# Editing a minibinder against an Imm-5-like domain

The target is a bacterial Imm-5-like domain-containing protein.

Target sequence: MRGGKKDSYMGDVGIIRKIDDIPELKDELIAAFDSKSHSHKAISCYSLLLAQHILDLTNMQPCDEINECFDISRKWQEGKARFQEARNVAFKLHRLAREEKDPIKVKVLRVMGQVAATPHVKRHALIASDYAITLINLMYPKNLEEVRKERKIQIELMKSVCCPRVPIDFN

Starting binder: NEDEDESPSERREEELEELEEELEEMKMEMNDFKKELRALMKMLKSSGGGNKKKLRKDILEIMKQLKELKKEYEKLKKERRALKQ

Predicted complex (target, then binder):
Amino acid sequence: MRGGKKDSYMGDVGIIRKIDDIPELKDELIAAFDSKSHSHKAISCYSLLLAQHILDLTNMQPCDEINECFDISRKWQEGKARFQEARNVAFKLHRLAREEKDPIKVKVLRVMGQVAATPHVKRHALIASDYAITLINLMYPKNLEEVRKERKIQIELMKSVCCPRVPIDFN
Amino acid sequence: NEDEDESPSERREEELEELEEELEEMKMEMNDFKKELRALMKMLKSSGGGNKKKLRKDILEIMKQLKELKKEYEKLKKERRALKQ
């Protein structure tokens, strides 16, 4: 991972080849992701918040498969579904992305596919975050101000879920 | 944006780049399934009798998913070859 070391979290996969980003903010998001207080379920909660933000940003109505992503991820968080069920939804979303011709919708579907894969392995939440930046790059070419805005939103969303159970800490 | 109009060569390069990203994602997914499969097989070796039936069912399910993903991966590799011609 660009800002992280493998001894603090499992390794990163460099899937996305072309991205106009702000490295310091990506590093900050990764640091928040690596927080010891973040459970796998908390990271899945983050990924759903990101998914909703992206739908709002693009004014996109969720198709059935996107609705399924939200539903199955919530069920997994509640212990009412297996991660393999969310994984199957991720496959559907990636297939839709391969068939989609609208470049904006392709990026949205790639985000959603990674969100649905997060119950399987939590690093998919970071990949979803990067696809969201490639969406910003597409919507606002050569505009690092919009990238900064998006990364700051991601960081705040990630920090909002760092304690998924809210125990009263007597410190 | 008219400054963003692409030549046919530039459009093909973008399509190839996106396909390469998809192939890398599929490799990551296959590695995830392989990792889970190894974990389940390790649990099966150390498990008591009652738990083994559920673990075997889970293992078979993962193997099915891995086989389907491998098939799709090979299909996409053929598409990559066609784009490079």
């Amino acid at each position: 991972m660009r800002g992280g070391k493998k001894d603090s979290y499992m390794g990163d996969v460099g899937i996305i080849r072309k991205i106009d980003d702000i490295p310091e903010l990506k590093d900050e998001l990764i640091a928040a992701f690596d927080s010891k207080s973040h459970s796998h379920k908390a990271i899945s909660c983050y990924s759903l918040l990101l998914a909703q933000h992206i739908l709002d940003l693009t004014n996109m109505q969720p198709c059935d498969e996107i609705n399924e992503c939200f539903d199955i991820s919530r069920k997994w968080q509640e212990g009412k579904a297996r991660f393999q069920e969310a994984r199957n939804v991720a496959f559907k979303l990636h297939r839709l992305a391969r068939e989609e011709k609208d470049p904006i919708k392709v990026k949205v579907l790639r985000v959603m596919g990674q969100v649905a894969a997060t119950p399987h392995v939590k690093r998919h939440a970071l990949i979803a975050s990067d696809y969201a930046i490639t969406l910003i790059n597409l919507m606002y070419p050569k505009n690092l101000e919009e990238v900064r805005k998006e990364r700051k939103i991601q960081i705040e969303l990630m920090k909002s879920v760092c304690c998924p159970r809210v125990p009263i800490d007597f410190n | 944006n008219e400054d963003e109009d692409e030549s046919p060569s530039e459009r093909r390069e973008e399509e190839l780049e996106e396909l390469e990203e998809e192939l890398e994602e599929m490799k990551m997914e296959m590695n995830d399934f392989k990792k889970e499969l190894r974990a389940l097989m390790k649990m099966l070796k150390s498990s008591g009798g009652g738990n083994k039936k559920k673990l075997r069912k889970d293992i078979l399910e993962i193997m099915k998913q891995l086989k389907e993903l491998k098939k799709e991966y090979e299909k996409l590799k053929k598409e990559r070859r066609a784009l490079k011609q």

Every structure and binding outcome here is a computed prediction, not a measurement.

## F33->M/E72->D

Does F33->M/E72->D raise affinity? No, predicted affinity is about the same, so the start remains the working design. Methionine packs against target R87 and H120 as phenylalanine did. The shorter D72 loses the salt bridge to target R98, while binder Q65 gains a hydrogen bond to R87.

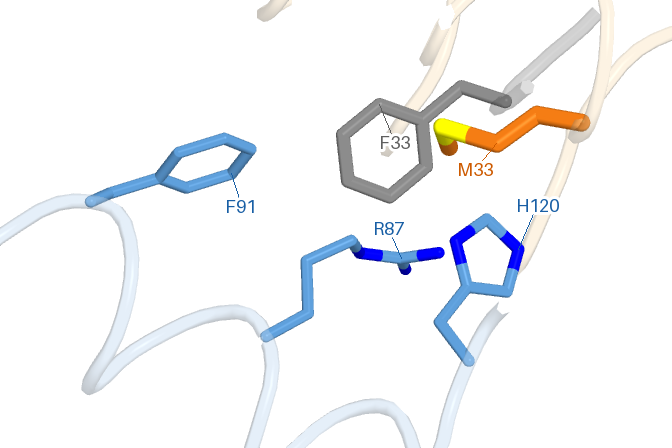
F33->M beside target R87, F91 and H120, with the old side chain gray, the new one orange and the target blue. Dashes in these pictures mark polar contacts in a single prediction; some don't hold up in repeat predictions, and the text doesn't count them.

## E25->M/I62->K

How does E25->M/I62->K affect binding? Predicted binding is impaired, and the pair is dropped. Binder E25 hydrogen-bonded to target H94 and Q114, and I62 grazed target Q84. The variant has no reliable pose, though a lysine near target R82 and R87 could be repelled.

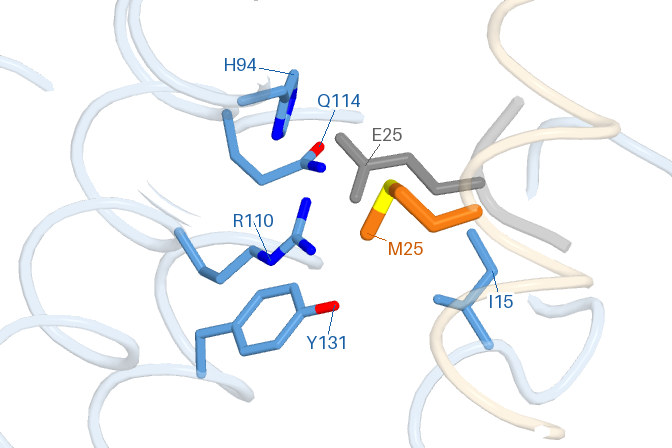
E25->M among target I15, H94, R110, Q114 and Y131.

## E17->W/E21->D/E22->W/E72->D

Could E17->W/E21->D/E22->W/E72->D strengthen the binder's hold? No, predicted binding falls sharply, with no dependable pose, and we discard the set. Binder E17 and E21 lay along the target's I15 to K18 loop, and E22 paired with target R98 and R110. Bulky tryptophans may not fit, but no edit is tested alone.

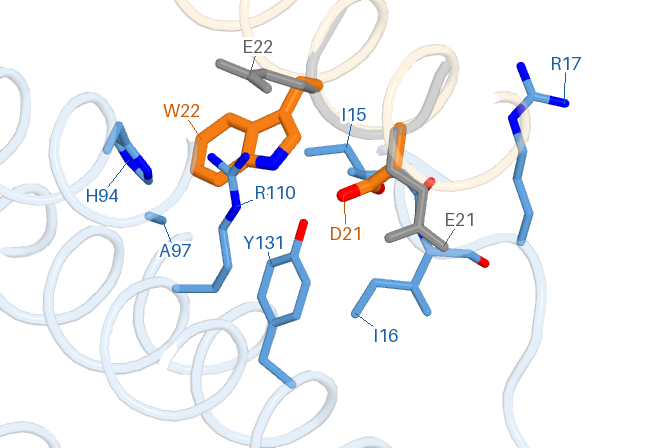
E21->D/E22->W overlaid on the earlier pose, near target I15, R17, H94 and R110.

## E18->D/D32->E

Is E18->D/D32->E expected to enhance or reduce affinity? To enhance it, and this becomes the working design. Binder E18 had no stable partner, whereas D18 forms a salt bridge with target R110. E32 stays against target V121 but loses aspartate's bridge to R123, and binder E25 gains one to target R87. The new pairings may outweigh the loss.

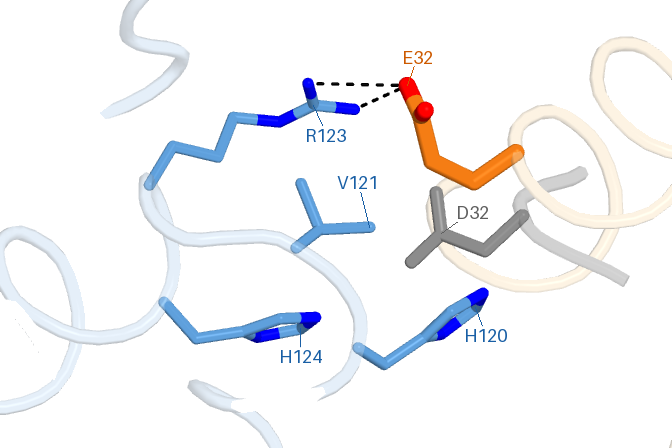
D32->E beside target H120, V121, R123 and H124.

## E17->K/E20->K/E29->D/E61->Y

Would E17->K/E20->K/E29->D/E61->Y disrupt binding? Yes, severely in the prediction, so none is kept. Binder E17 paired with target K18, E20 brushed R17, and E61 rested on Q84. Binder E29 bridged to target R87 and hydrogen-bonded to H120 and H124. No trustworthy pose emerges, but losing so much negative charge plausibly suits this basic surface poorly.

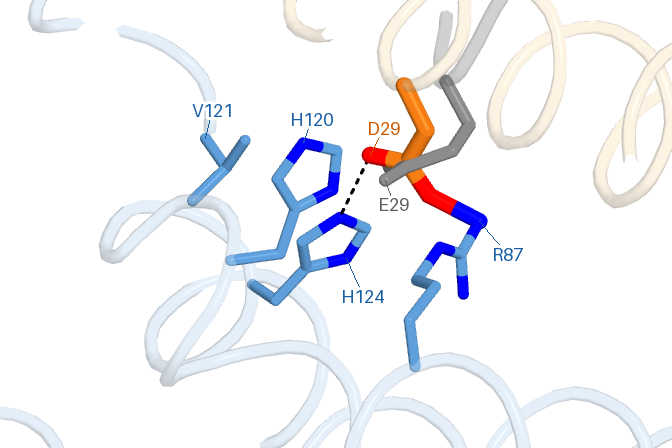
E29->D beside target R87, H120, V121 and H124.

## E15->R/M28->L/F33->I/L76->V

Does E15->R/M28->L/F33->I/L76->V gain affinity? Yes, predicted affinity improves, and the set is carried forward. Binder position 15, previously unengaged, now hydrogen-bonds to the backbone of target R98, and V76 keeps leucine's packing on that residue. L28 retains target I15 but loses M10 and I127, while I33 trades target H120 for R87. That arginine now pairs with binder E36 instead of E25 and E29. We cannot credit any single edit.

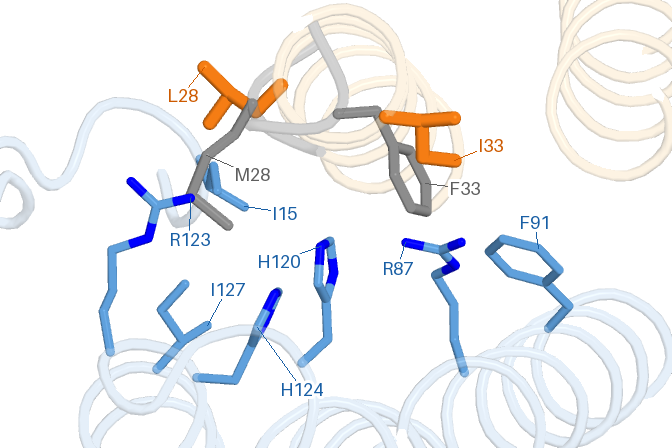
M28->L/F33->I among target I15, R87, H120 and I127.

## E29->R/E72->H

What happens to binding with E29->R/E72->H? It is predicted to be much weaker, and the pair is set aside. Binder E29 touched target F91 and hydrogen-bonded to H120 and H124, while E72 bridged to R95 and R98. With no convincing pose, we can only suspect that an arginine sits badly near target R87.

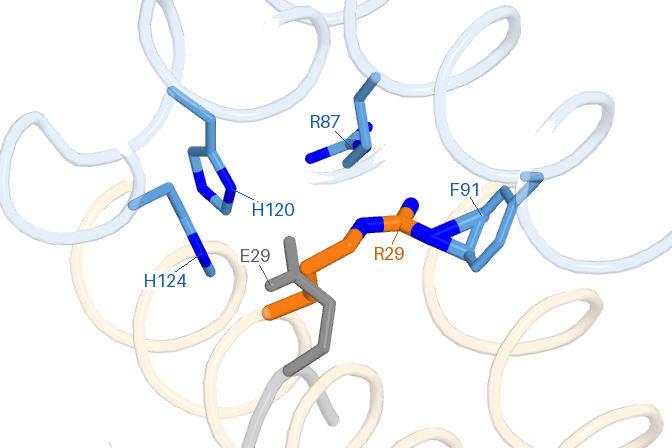
E29->R beside target R87, F91, H120 and H124.

## E36->K/E72->Y

Might E36->K/E72->Y tighten binding? No, modelled binding drops steeply and the pose is uncertain, so the working design stands. Binder E36 packed on target F83, paired with R87 and hydrogen-bonded to H120. Lysine reverses that charge, and tyrosine cannot replace E72's salt bridges, so both may contribute.

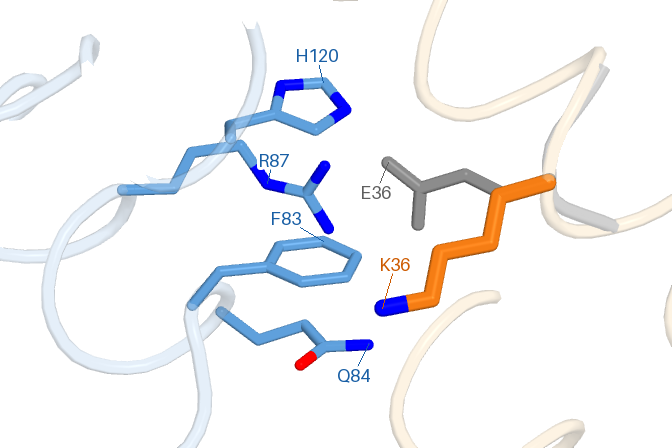
E36->K overlaid on the earlier pose, near target F83, Q84, R87 and H120.

## D18->Q/E22->D

Should we expect D18->Q/E22->D to enhance or reduce affinity? To reduce it, so we leave it behind. Neutral Q18 gives up the salt bridge and only skims target V106 and R110. D22 keeps its bridges to target R98 and R110 but no longer packs on R110. A looser grip around that arginine may explain the decline.

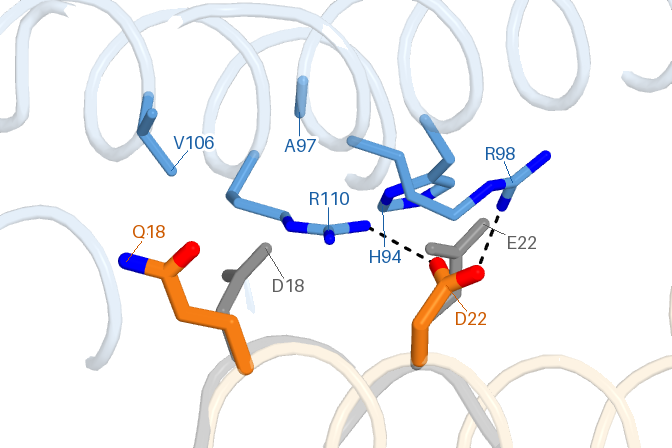
D18->Q/E22->D near target R98, V106 and R110.

## E21->M/E36->N

Would E21->M/E36->N disturb binding? Yes, predicted binding weakens, and the pair is not adopted. The pose shifts, with M21 packing on target G14, I127 and Y131 but lacking glutamate's hydrogen bonds to Y131 and the R17 backbone. N36 holds none of E36's contacts, which again suggests that an acid suits this spot.

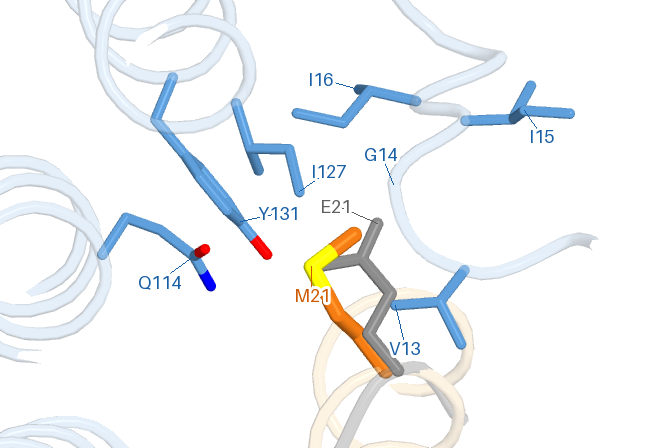
E21->M near target G14, I127 and Y131, with the old binder overlaid on the new pose.

## E25->V/I62->D

Is E25->V/I62->D a gain in affinity? Yes, in the prediction, and it becomes the working design. Binder position 25 touches the target only lightly before and after, around I15 and I127. Where I62 simply packed on target Q84, D62 hydrogen-bonds to it and bridges to R87. Binder E21 also swaps its hydrogen bonds for a bridge to target K107. An acid at 62 looks apt, though valine may help too.

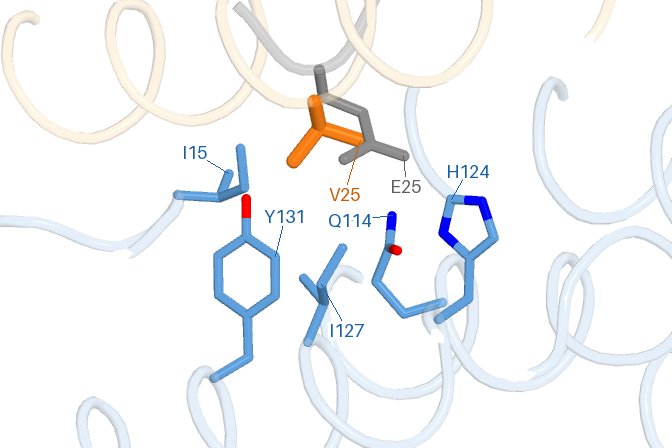
E25->V among target I15, Q114, I127 and Y131.

## E17->K/E29->M

What does E17->K/E29->M do to binding? Predicted binding improves, and we keep both edits. Binder K17 still lies against target K18 and adds a hydrogen bond to its backbone. E29 had come to merely graze target F91 and H124, whereas M29 packs on both and on R87, as suits a flexible, nonpolar side chain. Binder E14 and D18 also gain bridges to target K107. E17->K appeared in an earlier losing set too, so a set's outcome need not describe each member.

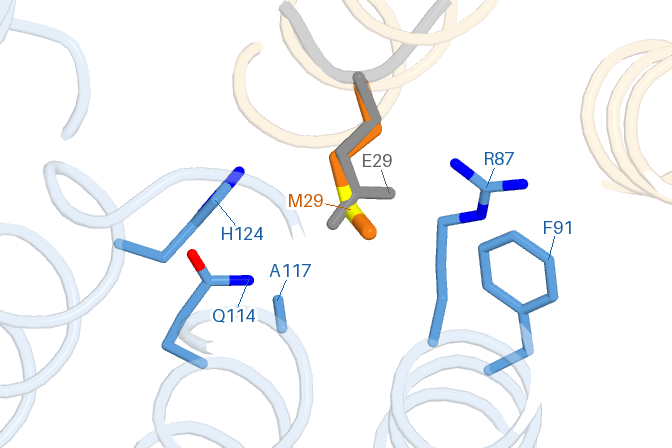
E29->M beside target R87, F91 and H124.

## E22->L/E24->H

Could E22->L/E24->H boost binding? No, predicted binding stays level, and the working design is unchanged. L22 loses the bridges to target R98 and R110 but packs on both and on H94. H24 settles against target G14 and I15, where glutamate scarcely reached. This packing, with a new bridge from binder E79 to R98, may compensate.

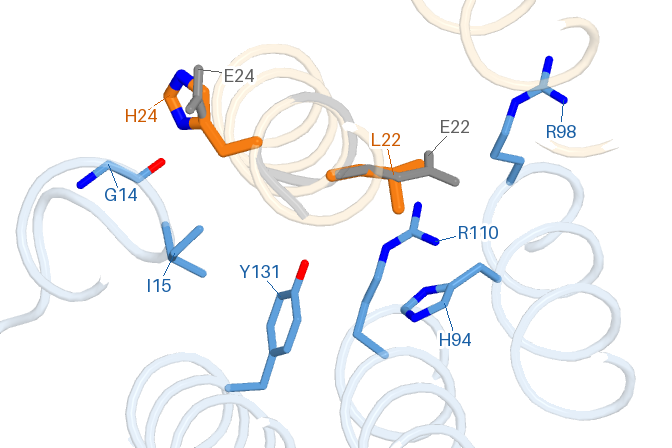
E22->L/E24->H near target G14, I15, H94, R98 and R110.

## E6->L/E68->K

Is E6->L/E68->K expected to help or hurt affinity? Neither, so it is not carried forward. Binder position 6 goes from no stable contact to brushing target P103. K68 replaces a salt bridge to target R95 with a nearby like charge. The contacts do not explain why this costs so little.

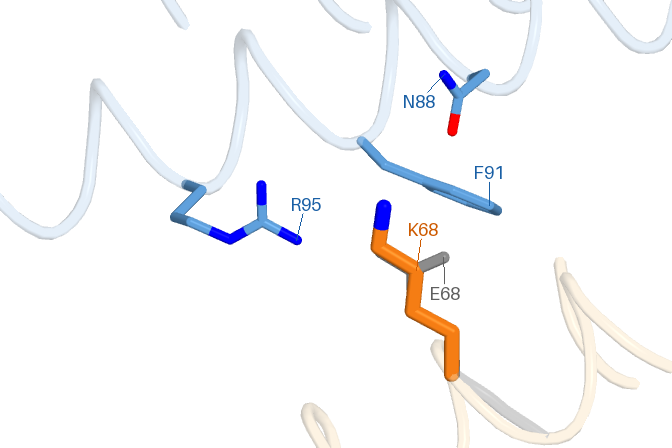
E68->K beside target N88, F91 and R95.

## V25->F/E68->Y

Does V25->F/E68->Y interfere with binding? Yes, modelled binding is weaker, and the pair is dropped. Binder V25 rested on target Y131, while the larger F25 meets H94, Q114 and H124. Y68 trades the bridge to target R95 for a hydrogen bond and packs on F91. Binder E14 loses target K107 and L138, and K17 its backbone hydrogen bond, so the added bulk may unseat that end of the helix.

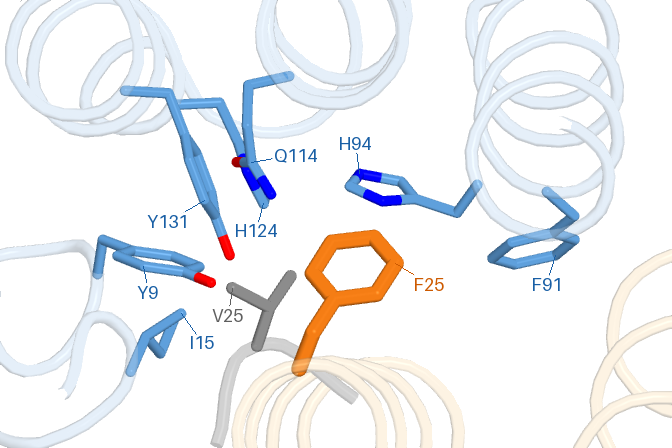
V25->F among target H94, Q114, H124 and Y131.

## E14->N/E22->Q/E32->Y/I33->R

Does E14->N/E22->Q/E32->Y/I33->R improve affinity? No, predicted affinity plunges, no reliable pose remains, and the set is discarded. Binder E14 paired with target K107, E22 with R98 and R110, and E32 hydrogen-bonded to H124. Removing these acids while putting arginine where I33 packed on target R87 probably spoils the charge match.

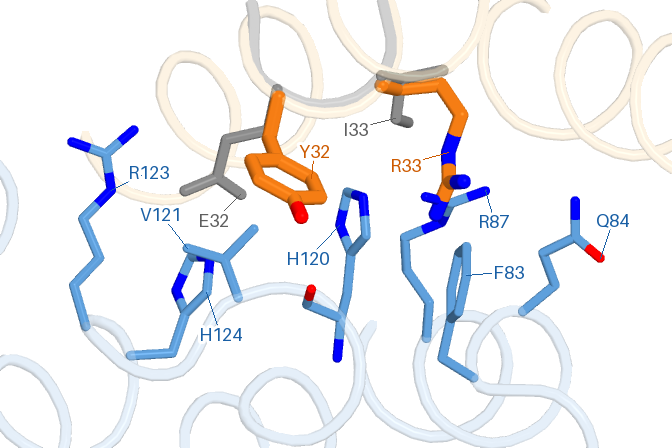
E32->Y/I33->R overlaid on the earlier pose, near target R87, H120, V121 and H124.

## What the predictions favor

The best design is the one reached with E17->K/E29->M. It is predicted to bind far better than the start, with a confidently modelled interface.

Final binder: NEDEDESPSERREERLKDLEEELEVMKLMMNEIKKELRALMKMLKSSGGGNKKKLRKDILEDMKQLKELKKEYEKVKKERRALKQ

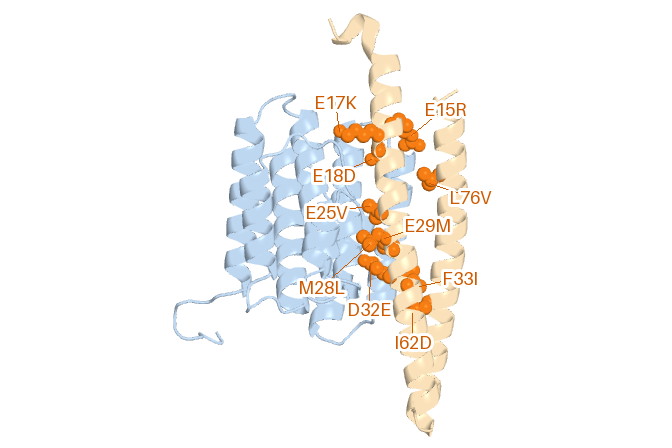
The final complex, with the target pale blue, the binder pale orange and changed side chains as orange spheres.

The predictions favor acids facing the target's basic residues. On the binder's first helix, E14, D18, E21 and E22 engage target K107, R110 and R98, while E36 meets R87. On the second, D58, D62 and E72 pair with target R82, R87 and R98. Some bridges appear dispensable, including those from binder 22, 68 and 72 in certain combinations.

Between the charged patches, the favored binder residues are moderately sized and nonpolar: V25 on target Y131, L28 on H124, and M29 and I33 around R87, with M29 and L69 covering F91. Binder R15 and K17 show that basic residues can fit where they reach target backbone.

Edits came in groups, so the cautions are inferences: avoid positive charge near target R87 (binder 29, 33, 36 and 62), large side chains at binder 25, and removing several interface acids at once.